Side-chain replacements in a minibinder against a Rhizobium GNAT family N-acetyltransferase

The binder covered an exposed strand edge of this Rhizobium N-acetyltransferase, the adjoining face of its sheet, and nearby loops and helix. Structures and binding outcomes were all computed, and none was measured.

Target: MIVNPGIFVREDESGICGFSAADTRNGSIWALFVDEWHCNRGIGRALLERASTTVKPAGFDSIWLTTDPATRAERLYRRAGWRLIRNQEGELHFERSL

Starting binder (82 residues): DKSMFLHVNMNYRGHKLSFYFESKKKKKSKEIRKLHLKLVIKLDELMDEIDKEKDDEKKDKIVEKMKKETKDTKKETEKILQ

In silico complex, binder last:
């Protein structure tokens, strides 16, 4: 059976409203989906916290992701307290201590 | 003010897979949600296939399949939002 425990799906009364995908092999988040129309305020932060909870038992001291600049996703990461540690030609590398 | 977005970023064997989608329109959001979750589940399966594969050429072919799935999802998203 193929198992990746890093996908967490959030549902509301109307179905799926957000999800995140973490990679417990390298301590990263590689996907985030948020539907702000159908989710409670703060769903983006909750998904990031869940991904952190998933990665921490795998032995990582931090969790990381890369993203494009000037997006709603970038603003979410900054508001959630993630730190920009590198910008390589428009690929932003964010990190958060666990 | 409100939006719906998908952010996908990963790097496998020097191949960057990157996809960002955002819509500030509420219409068709249920269809978009299902389509995008389907993509992420498929990418997760392909990542696991790469992890189990020992042949570099075969790993690269799986990465190309991941890129194709992402491109197809982008096209289908655009069709839904027409």
């Amino acid at each position: 059976m193929i198992v990746n425990p890093g996908i967490f799906v959030r549902e509301d009364e109307s179905g799926i409203c957000g999800f995140s995908a973490a990679d417990t092999r390298n301590g990263s988040i590689w996907a985030l989906f948020v539907d702000e129309w159908h989710c409670n305020r703060g769903i983006g932060r909750a998904l990031l916290e869940r991904a952190s909870t998933t990665v921490k038992p795998a032995g990582f001291d931090s969790i990381w992701l890369t993203t494009d600049p000037a997006t709603r996703a970038e603003r979410l990461y900054r508001r959630a307290g993630w730190r920009l540690i590198r910008n390589q030609e428009g690929e932003l590398h964010f990190e958060r201590s666990l | 003010d409100k939006s719906m977005f998908l952010h996908v970023n990963m790097n496998y064997r020097g191949h960057k897979l990157s996809f960002y989608f955002e819509s500030k329109k509420k219409k068709k959001s249920k269809e978009i949600r299902k389509l995008h979750l389907k993509l992420v589940i498929k990418l997760d399966e392909l990542m696991d296939e790469i992890d189990k594969e020992k042949d570099d050429e075969k790993k690269d072919k799986i990465v190309e399949k991941m890129k194709k799935e992402t491109k197809d999802t982008k096209k289908e998203t655009e069709k839904i939002l027409q």

The binder's first strand paired with the target's backbone at W30, L32 and V34. Its first helix lay across target I16, F19, W30 and F33, and its second strand reached target T71, R72 and E91. Each step made its replacements, always in the binder, on the running best, initially the starting design.

Step 1. With F5->H and L37->M, binding was expected to decrease relative to the running best. Strand residue F5 had rested against target L32, V34, R72 and A73; the more polar histidine kept the backbone pairing but lost L32. In the helix, methionine preserved leucine's contacts. The reduced hydrophobic contact at position 5 was a possible cause, and the pair was discarded.

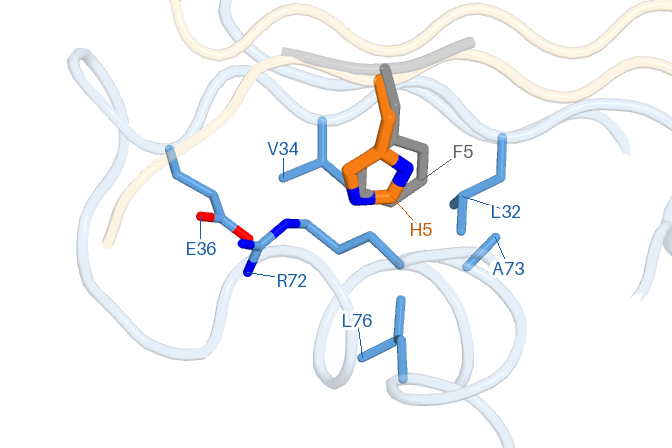
Binder F5->H near target L32, V34, R72 and A73, with the old side chain gray, the new one orange and target residues blue. Each close-up shows one of several predicted models, with close polar atoms joined by dashes; a bond that most other predictions lack is treated as absent in the text.

Step 2. As for E22->K and L37->Y, the binder was predicted to bind about as well as before, and neither was kept. Lysine gave up the second strand's contact between E22 and target R72. Tyrosine covered target V9, I16 and F19 as leucine had, suggesting room for a larger side chain there.

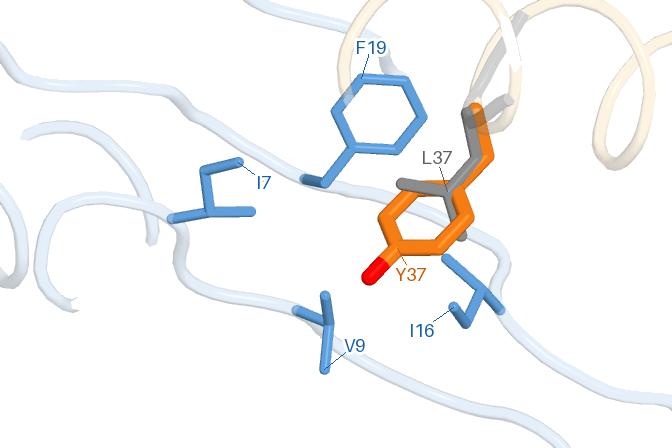
Binder L37->Y beside target V9, I16 and F19.

Step 3. Predicted affinity following F5->E and H7->F decreased, so the starting design stood. Glutamate lost packing against target L32, V34 and A73. Further along the strand, phenylalanine could not reproduce H7's hydrogen bonds to target T66, T67 and Y77. Charge in a hydrophobic site or a nonpolar ring among polar partners could each have been responsible.

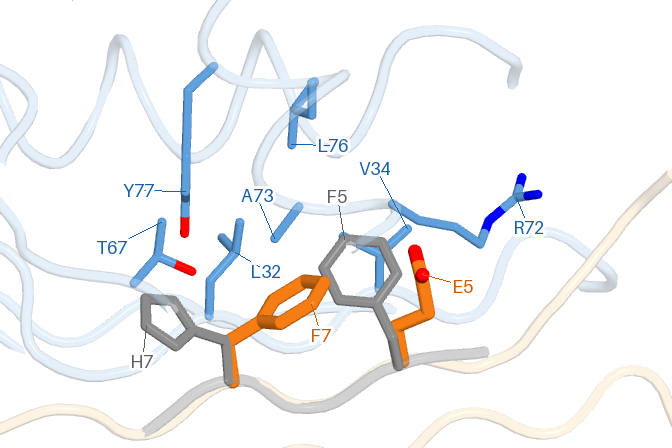
Binder H7->F and F5->E among target L32, V34, T67, R72 and Y77.

Step 4. Once V8->M and M47->D were considered, binding was expected to stay level, and both were dropped. Methionine packed against target W30 and A31, which strand residue V8 had only grazed. In the helix, aspartate traded M47's contact with target W30 for a salt bridge to target R25, but approached the like charge of target D23. Gains and losses may have cancelled.

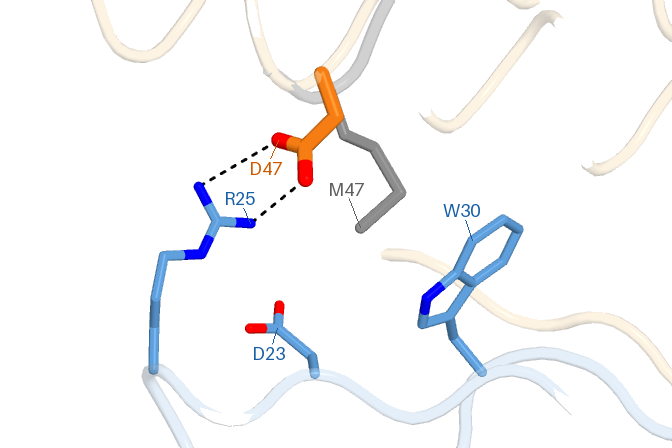
Binder M47->D near target D23, R25 and W30.

Step 5. With F5->L and K26->I, the binder was predicted to bind worse, and the pair was set aside. Loop residue 26 still touched target W37 and H38, whereas leucine lost the ring's packing against target L32, V34 and A73. This pointed toward position 5, where hydrophobicity alone did not preserve the contacts.

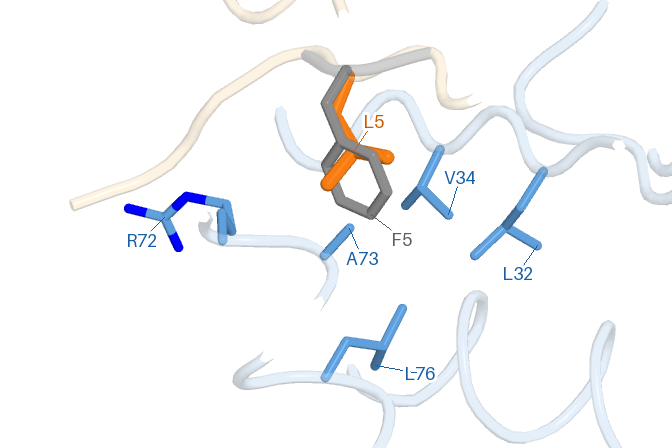
Binder F5->L facing target L32, V34, R72 and A73.

Step 6. Modelled affinity following E22->W and K26->S was maintained; neither was adopted. Tryptophan lay against target R72 as glutamate had, while the short serine retained target W37 but lost H38. Neither original side chain appeared essential.

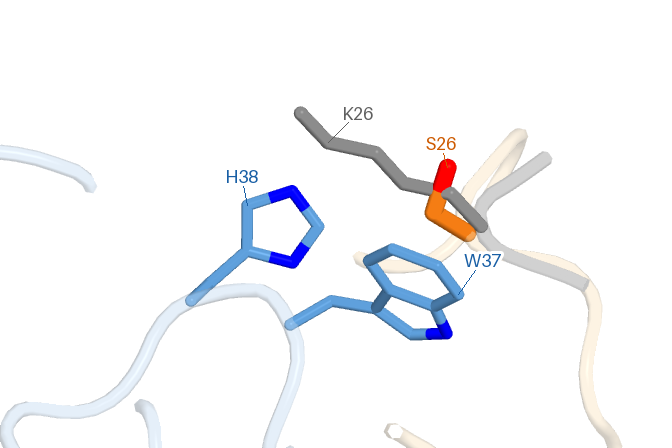
Binder K26->S beside target W37 and H38.

Step 7. After S3->L and V40->K, binding was expected to decrease, and both were discarded. Leucine kept the N-terminal loop's backbone bonds to target E36 but lost serine's hydrogen bond to target R72. Helix residue V40 had nestled against target F19, W30 and A31; lysine retained only F19. A charge on this hydrophobic face was the likelier liability, since the serine bond had also vanished in step 4 without a net penalty.

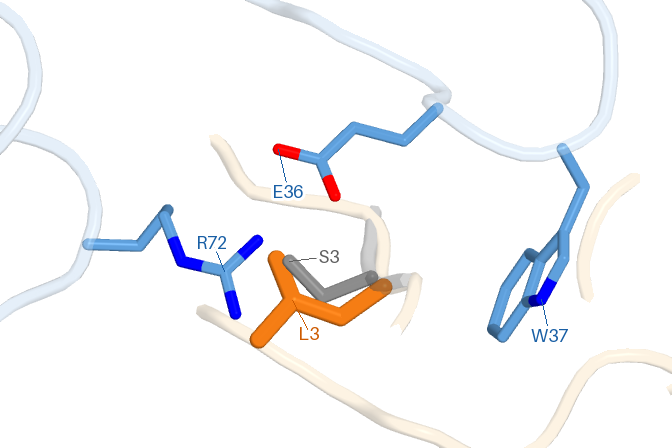
Binder S3->L near target E36, W37 and R72.

Step 8. As for V8->I and K26->Y, predicted binding was about the same, leaving the running best unchanged. Isoleucine, like valine, only brushed target W30 and A31. Tyrosine touched target W37 but lost H38, so the added bulk brought no evident benefit.

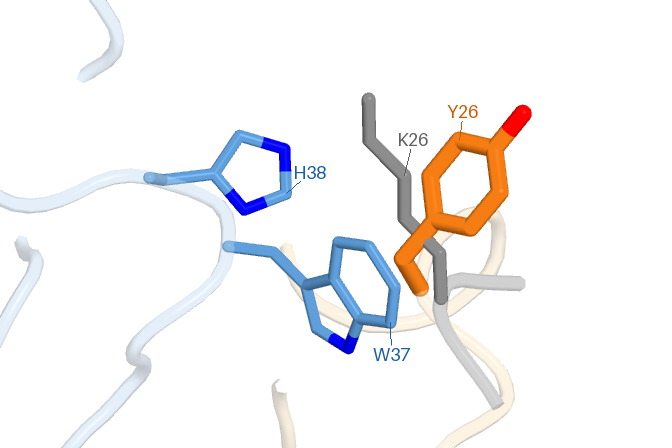
Binder K26->Y beside target W37 and H38.

Step 9. Computed affinity following M10->F and L37->V held steady, and the pair was not kept. Phenylalanine lost the packing of strand residue M10 against target W30 and only skimmed target R25. Valine exchanged target V9 for F33 while retaining I16 and F19, suggesting that this patch also accepted a smaller hydrophobic residue.

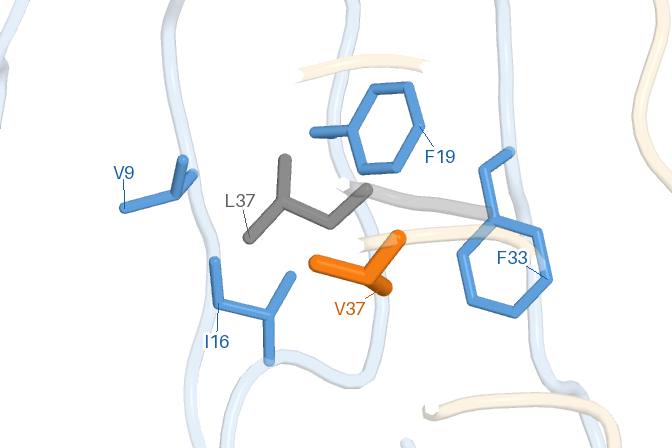
Binder L37->V near target V9, I16, F19 and F33.

Step 10. With K16->S and R33->Q, binding was expected to stay level, and neither was retained. Serine removed the second strand's salt bridge to target E91. In the helix, glutamine replaced arginine's salt bridge to target D35 with a hydrogen bond and still contacted target I16 and F33. Both charge pairs seemed dispensable, perhaps because water competed for them.

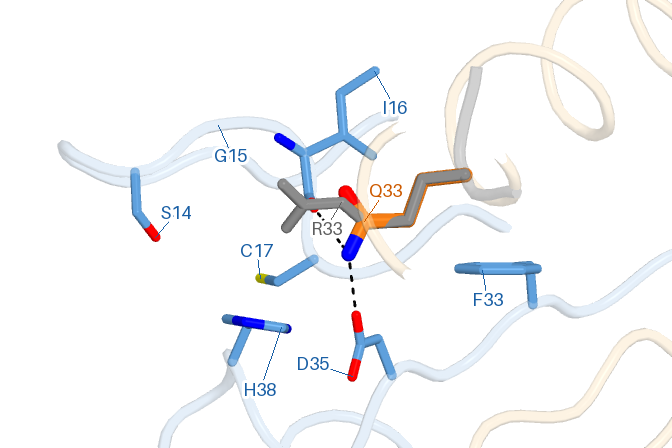
Binder R33->Q among target I16, F33 and D35.

Step 11. With D1->S and M47->K, the binder was predicted to bind better, and this became the running best. Serine kept the backbone hydrogen bond to target R72. Lysine preserved methionine's packing against target W30 and added a salt bridge to target D23; although it approached the like charge of target R25, binder D48 now paired with that arginine. Unlike aspartate in step 4, lysine offered both a long aliphatic stem and a charged tip, which plausibly helped, though its effect was not isolated.

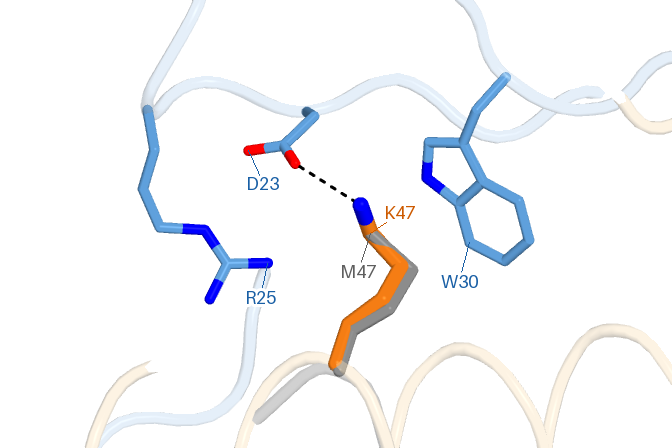
Binder M47->K near target D23, R25 and W30.

Step 12. Predicted affinity following N9->S and K26->L was maintained, and both were dropped. Serine kept the strand pairing with target W30 and a hydrogen bond to target T66, but lost asparagine's packing on that threonine and bond to its backbone. Leucine retained target W37 and lost H38. A smaller polar residue apparently sufficed at position 9.

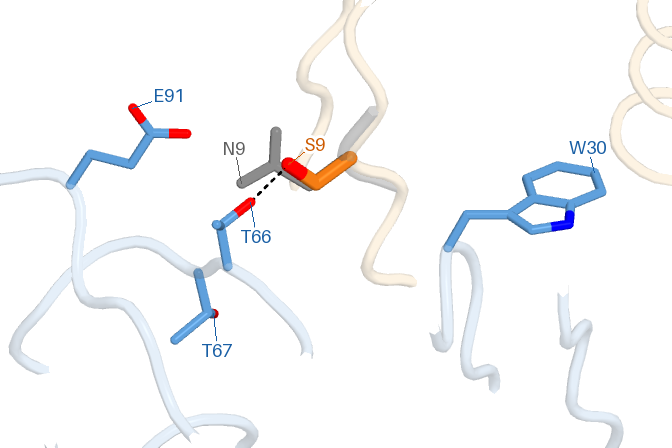
Binder N9->S near target W30, T66 and T67.

Step 13. Once K16->S and D51->E were considered, binding was expected to match the running best, which stayed in place. Serine again gave up target E91. In the helix, glutamate touched target R25 without aspartate's salt bridge, suggesting that these peripheral pairs contributed little.

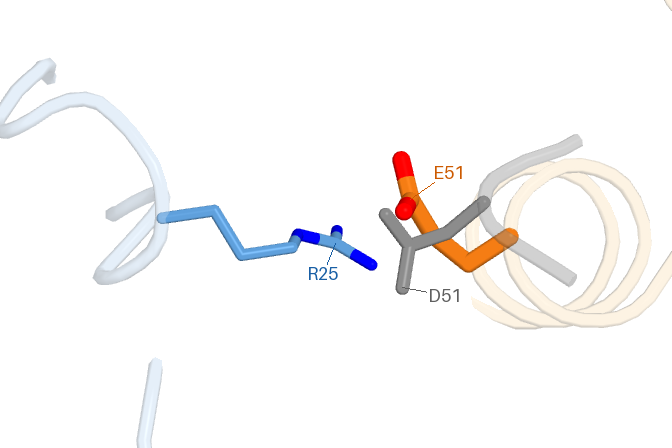
Binder D51->E beside target R25.

Step 14. As for H7->D and M10->F, the binder was predicted to bind better, and both were carried forward. Histidine had hydrogen-bonded to target Y77 and the T66 backbone. Aspartate bonded to target T67 and Y77 and touched A73, consistent with a compact carboxylate suiting these hydroxyl groups. Phenylalanine this time preserved the packing on target W30, which binder V8 now joined. The level outcome with M10->F in step 9 hinted at aspartate as the main contributor, but the partner replacement and background differed.

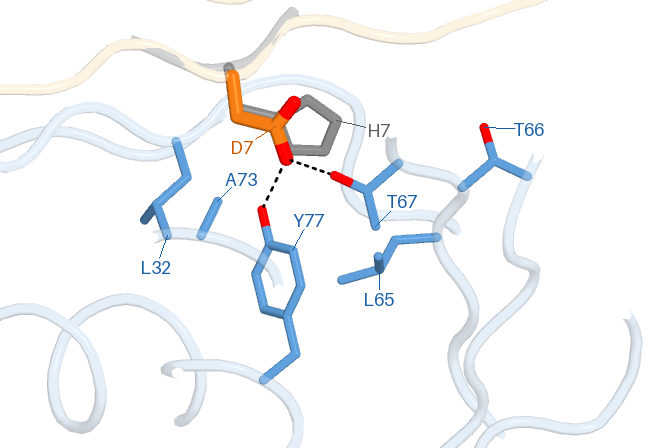
Binder H7->D among target L32, T66, T67, A73 and Y77.

Step 15. Modelled affinity following M4->R and F5->G was maintained, and neither was adopted. In the first strand, arginine kept methionine's contact with target D35 but lost F33. Glycine gave up all the ring's packing, kept the pairing with target V34 and gained a backbone hydrogen bond to target R72. The contacts did not readily explain why this was tolerated when earlier F5 variants were not; those declines could not be assigned simply to losing the ring.

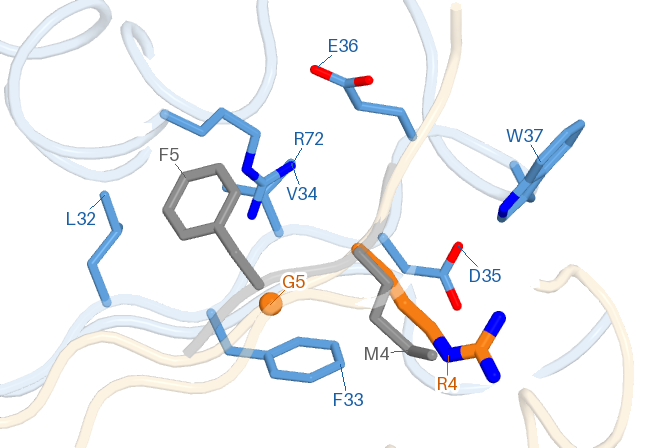
Binder F5->G and M4->R near target L32, F33, V34, D35 and R72.

Step 16. After S1->N and K16->Q, binding was expected to stay level, so the running best stood. The terminal hydrogen bond to target R72 survived, as befitted a backbone interaction. Glutamine lost the salt bridge to target E91 and made only glancing contact there.

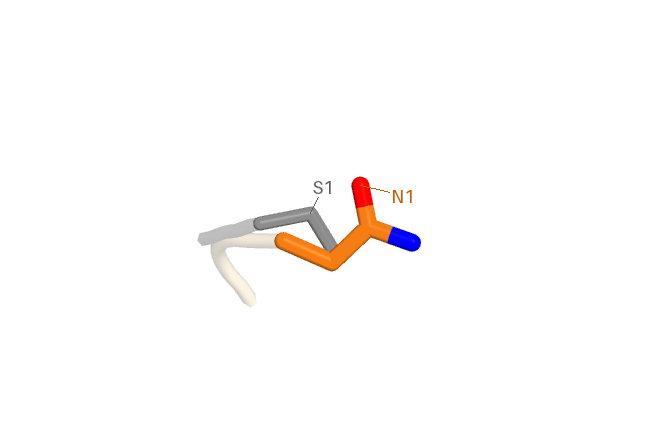
Binder S1->N, with no target residue near enough to be drawn.

Step 17. With K25->E and D51->A, the binder was predicted to bind about as well as before, and the pair was not kept. Loop residue 25 only grazed target W37 with either charge. Alanine touched target R25 without a salt bridge, again suggesting that position 51 needed no acid.

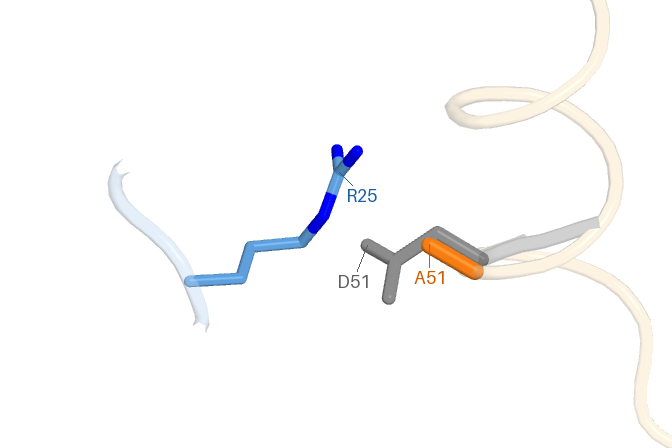
Binder D51->A beside target R25.

Step 18. Computed affinity following V40->I and D44->N was unchanged, and both were set aside. Isoleucine preserved valine's packing against target F19, W30 and A31 and also reached I7. One helical turn away, asparagine touched target I7 and W30 as aspartate had, so that charge seemed unnecessary.

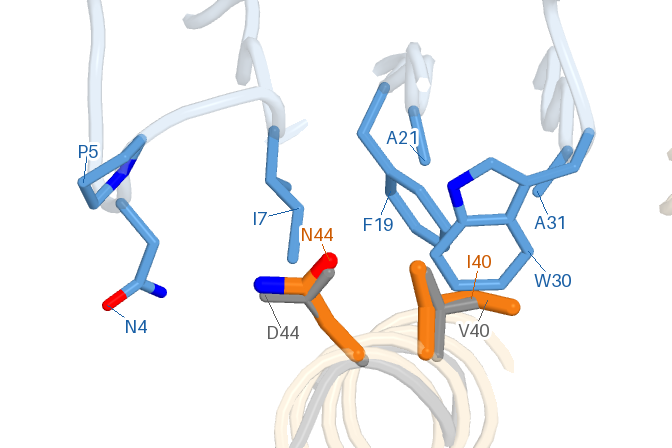
Binder V40->I and D44->N against target I7, F19, W30 and A31.

Step 19. Once F10->V and E22->M were considered, binding was expected to stay level, and neither was retained. Valine still packed against target W30, suggesting that an aromatic ring was not required. Methionine loosened the contact with target R72.

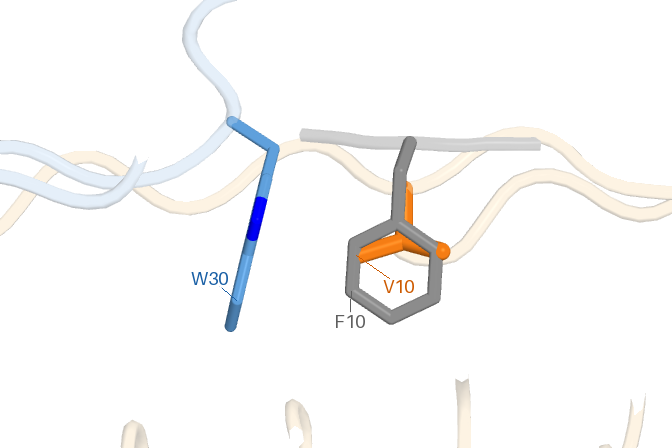
Binder F10->V beside target W30.

The best design overall came from step 14. It carried D1->S, H7->D, M10->F and M47->K, and was predicted to bind far better than the start, with a confidently modelled interface.

Final binder: SKSMFLDVNFNYRGHKLSFYFESKKKKKSKEIRKLHLKLVIKLDELKDEIDKEKDDEKKDKIVEKMKKETKDTKKETEKILQ

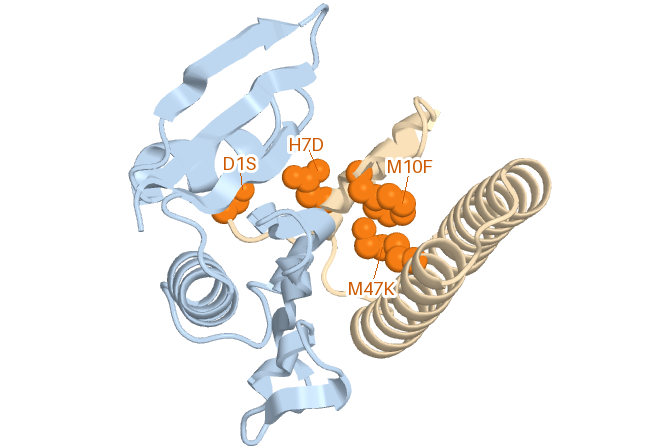
The final complex, with the target pale blue, the binder pale orange and side chains differing from the start as orange spheres.

The predictions favored a binder that paired positions 3, 5, 7 and 9 with the target's backbone at E36, V34, L32 and W30, while its helix covered the hydrophobic sheet face. The preferred side chains were aspartate at binder position 7, accepting hydrogen bonds from target T67 and Y77, and lysine at 47, lying along target W30 to reach D23. Binder position 40 suited valine or isoleucine, while 10 and 37 accepted hydrophobic residues of varied size. Phenylalanine remained the safest choice at 5, although glycine was tolerated alongside arginine at 4. Binder positions 16, 22, 26 and 51 appeared permissive.

Because replacements came in pairs, each preference remained an inference. With that caution, the predictions argued against histidine, glutamate or leucine at binder position 5, a nonpolar ring at 7, and a positive charge at 40.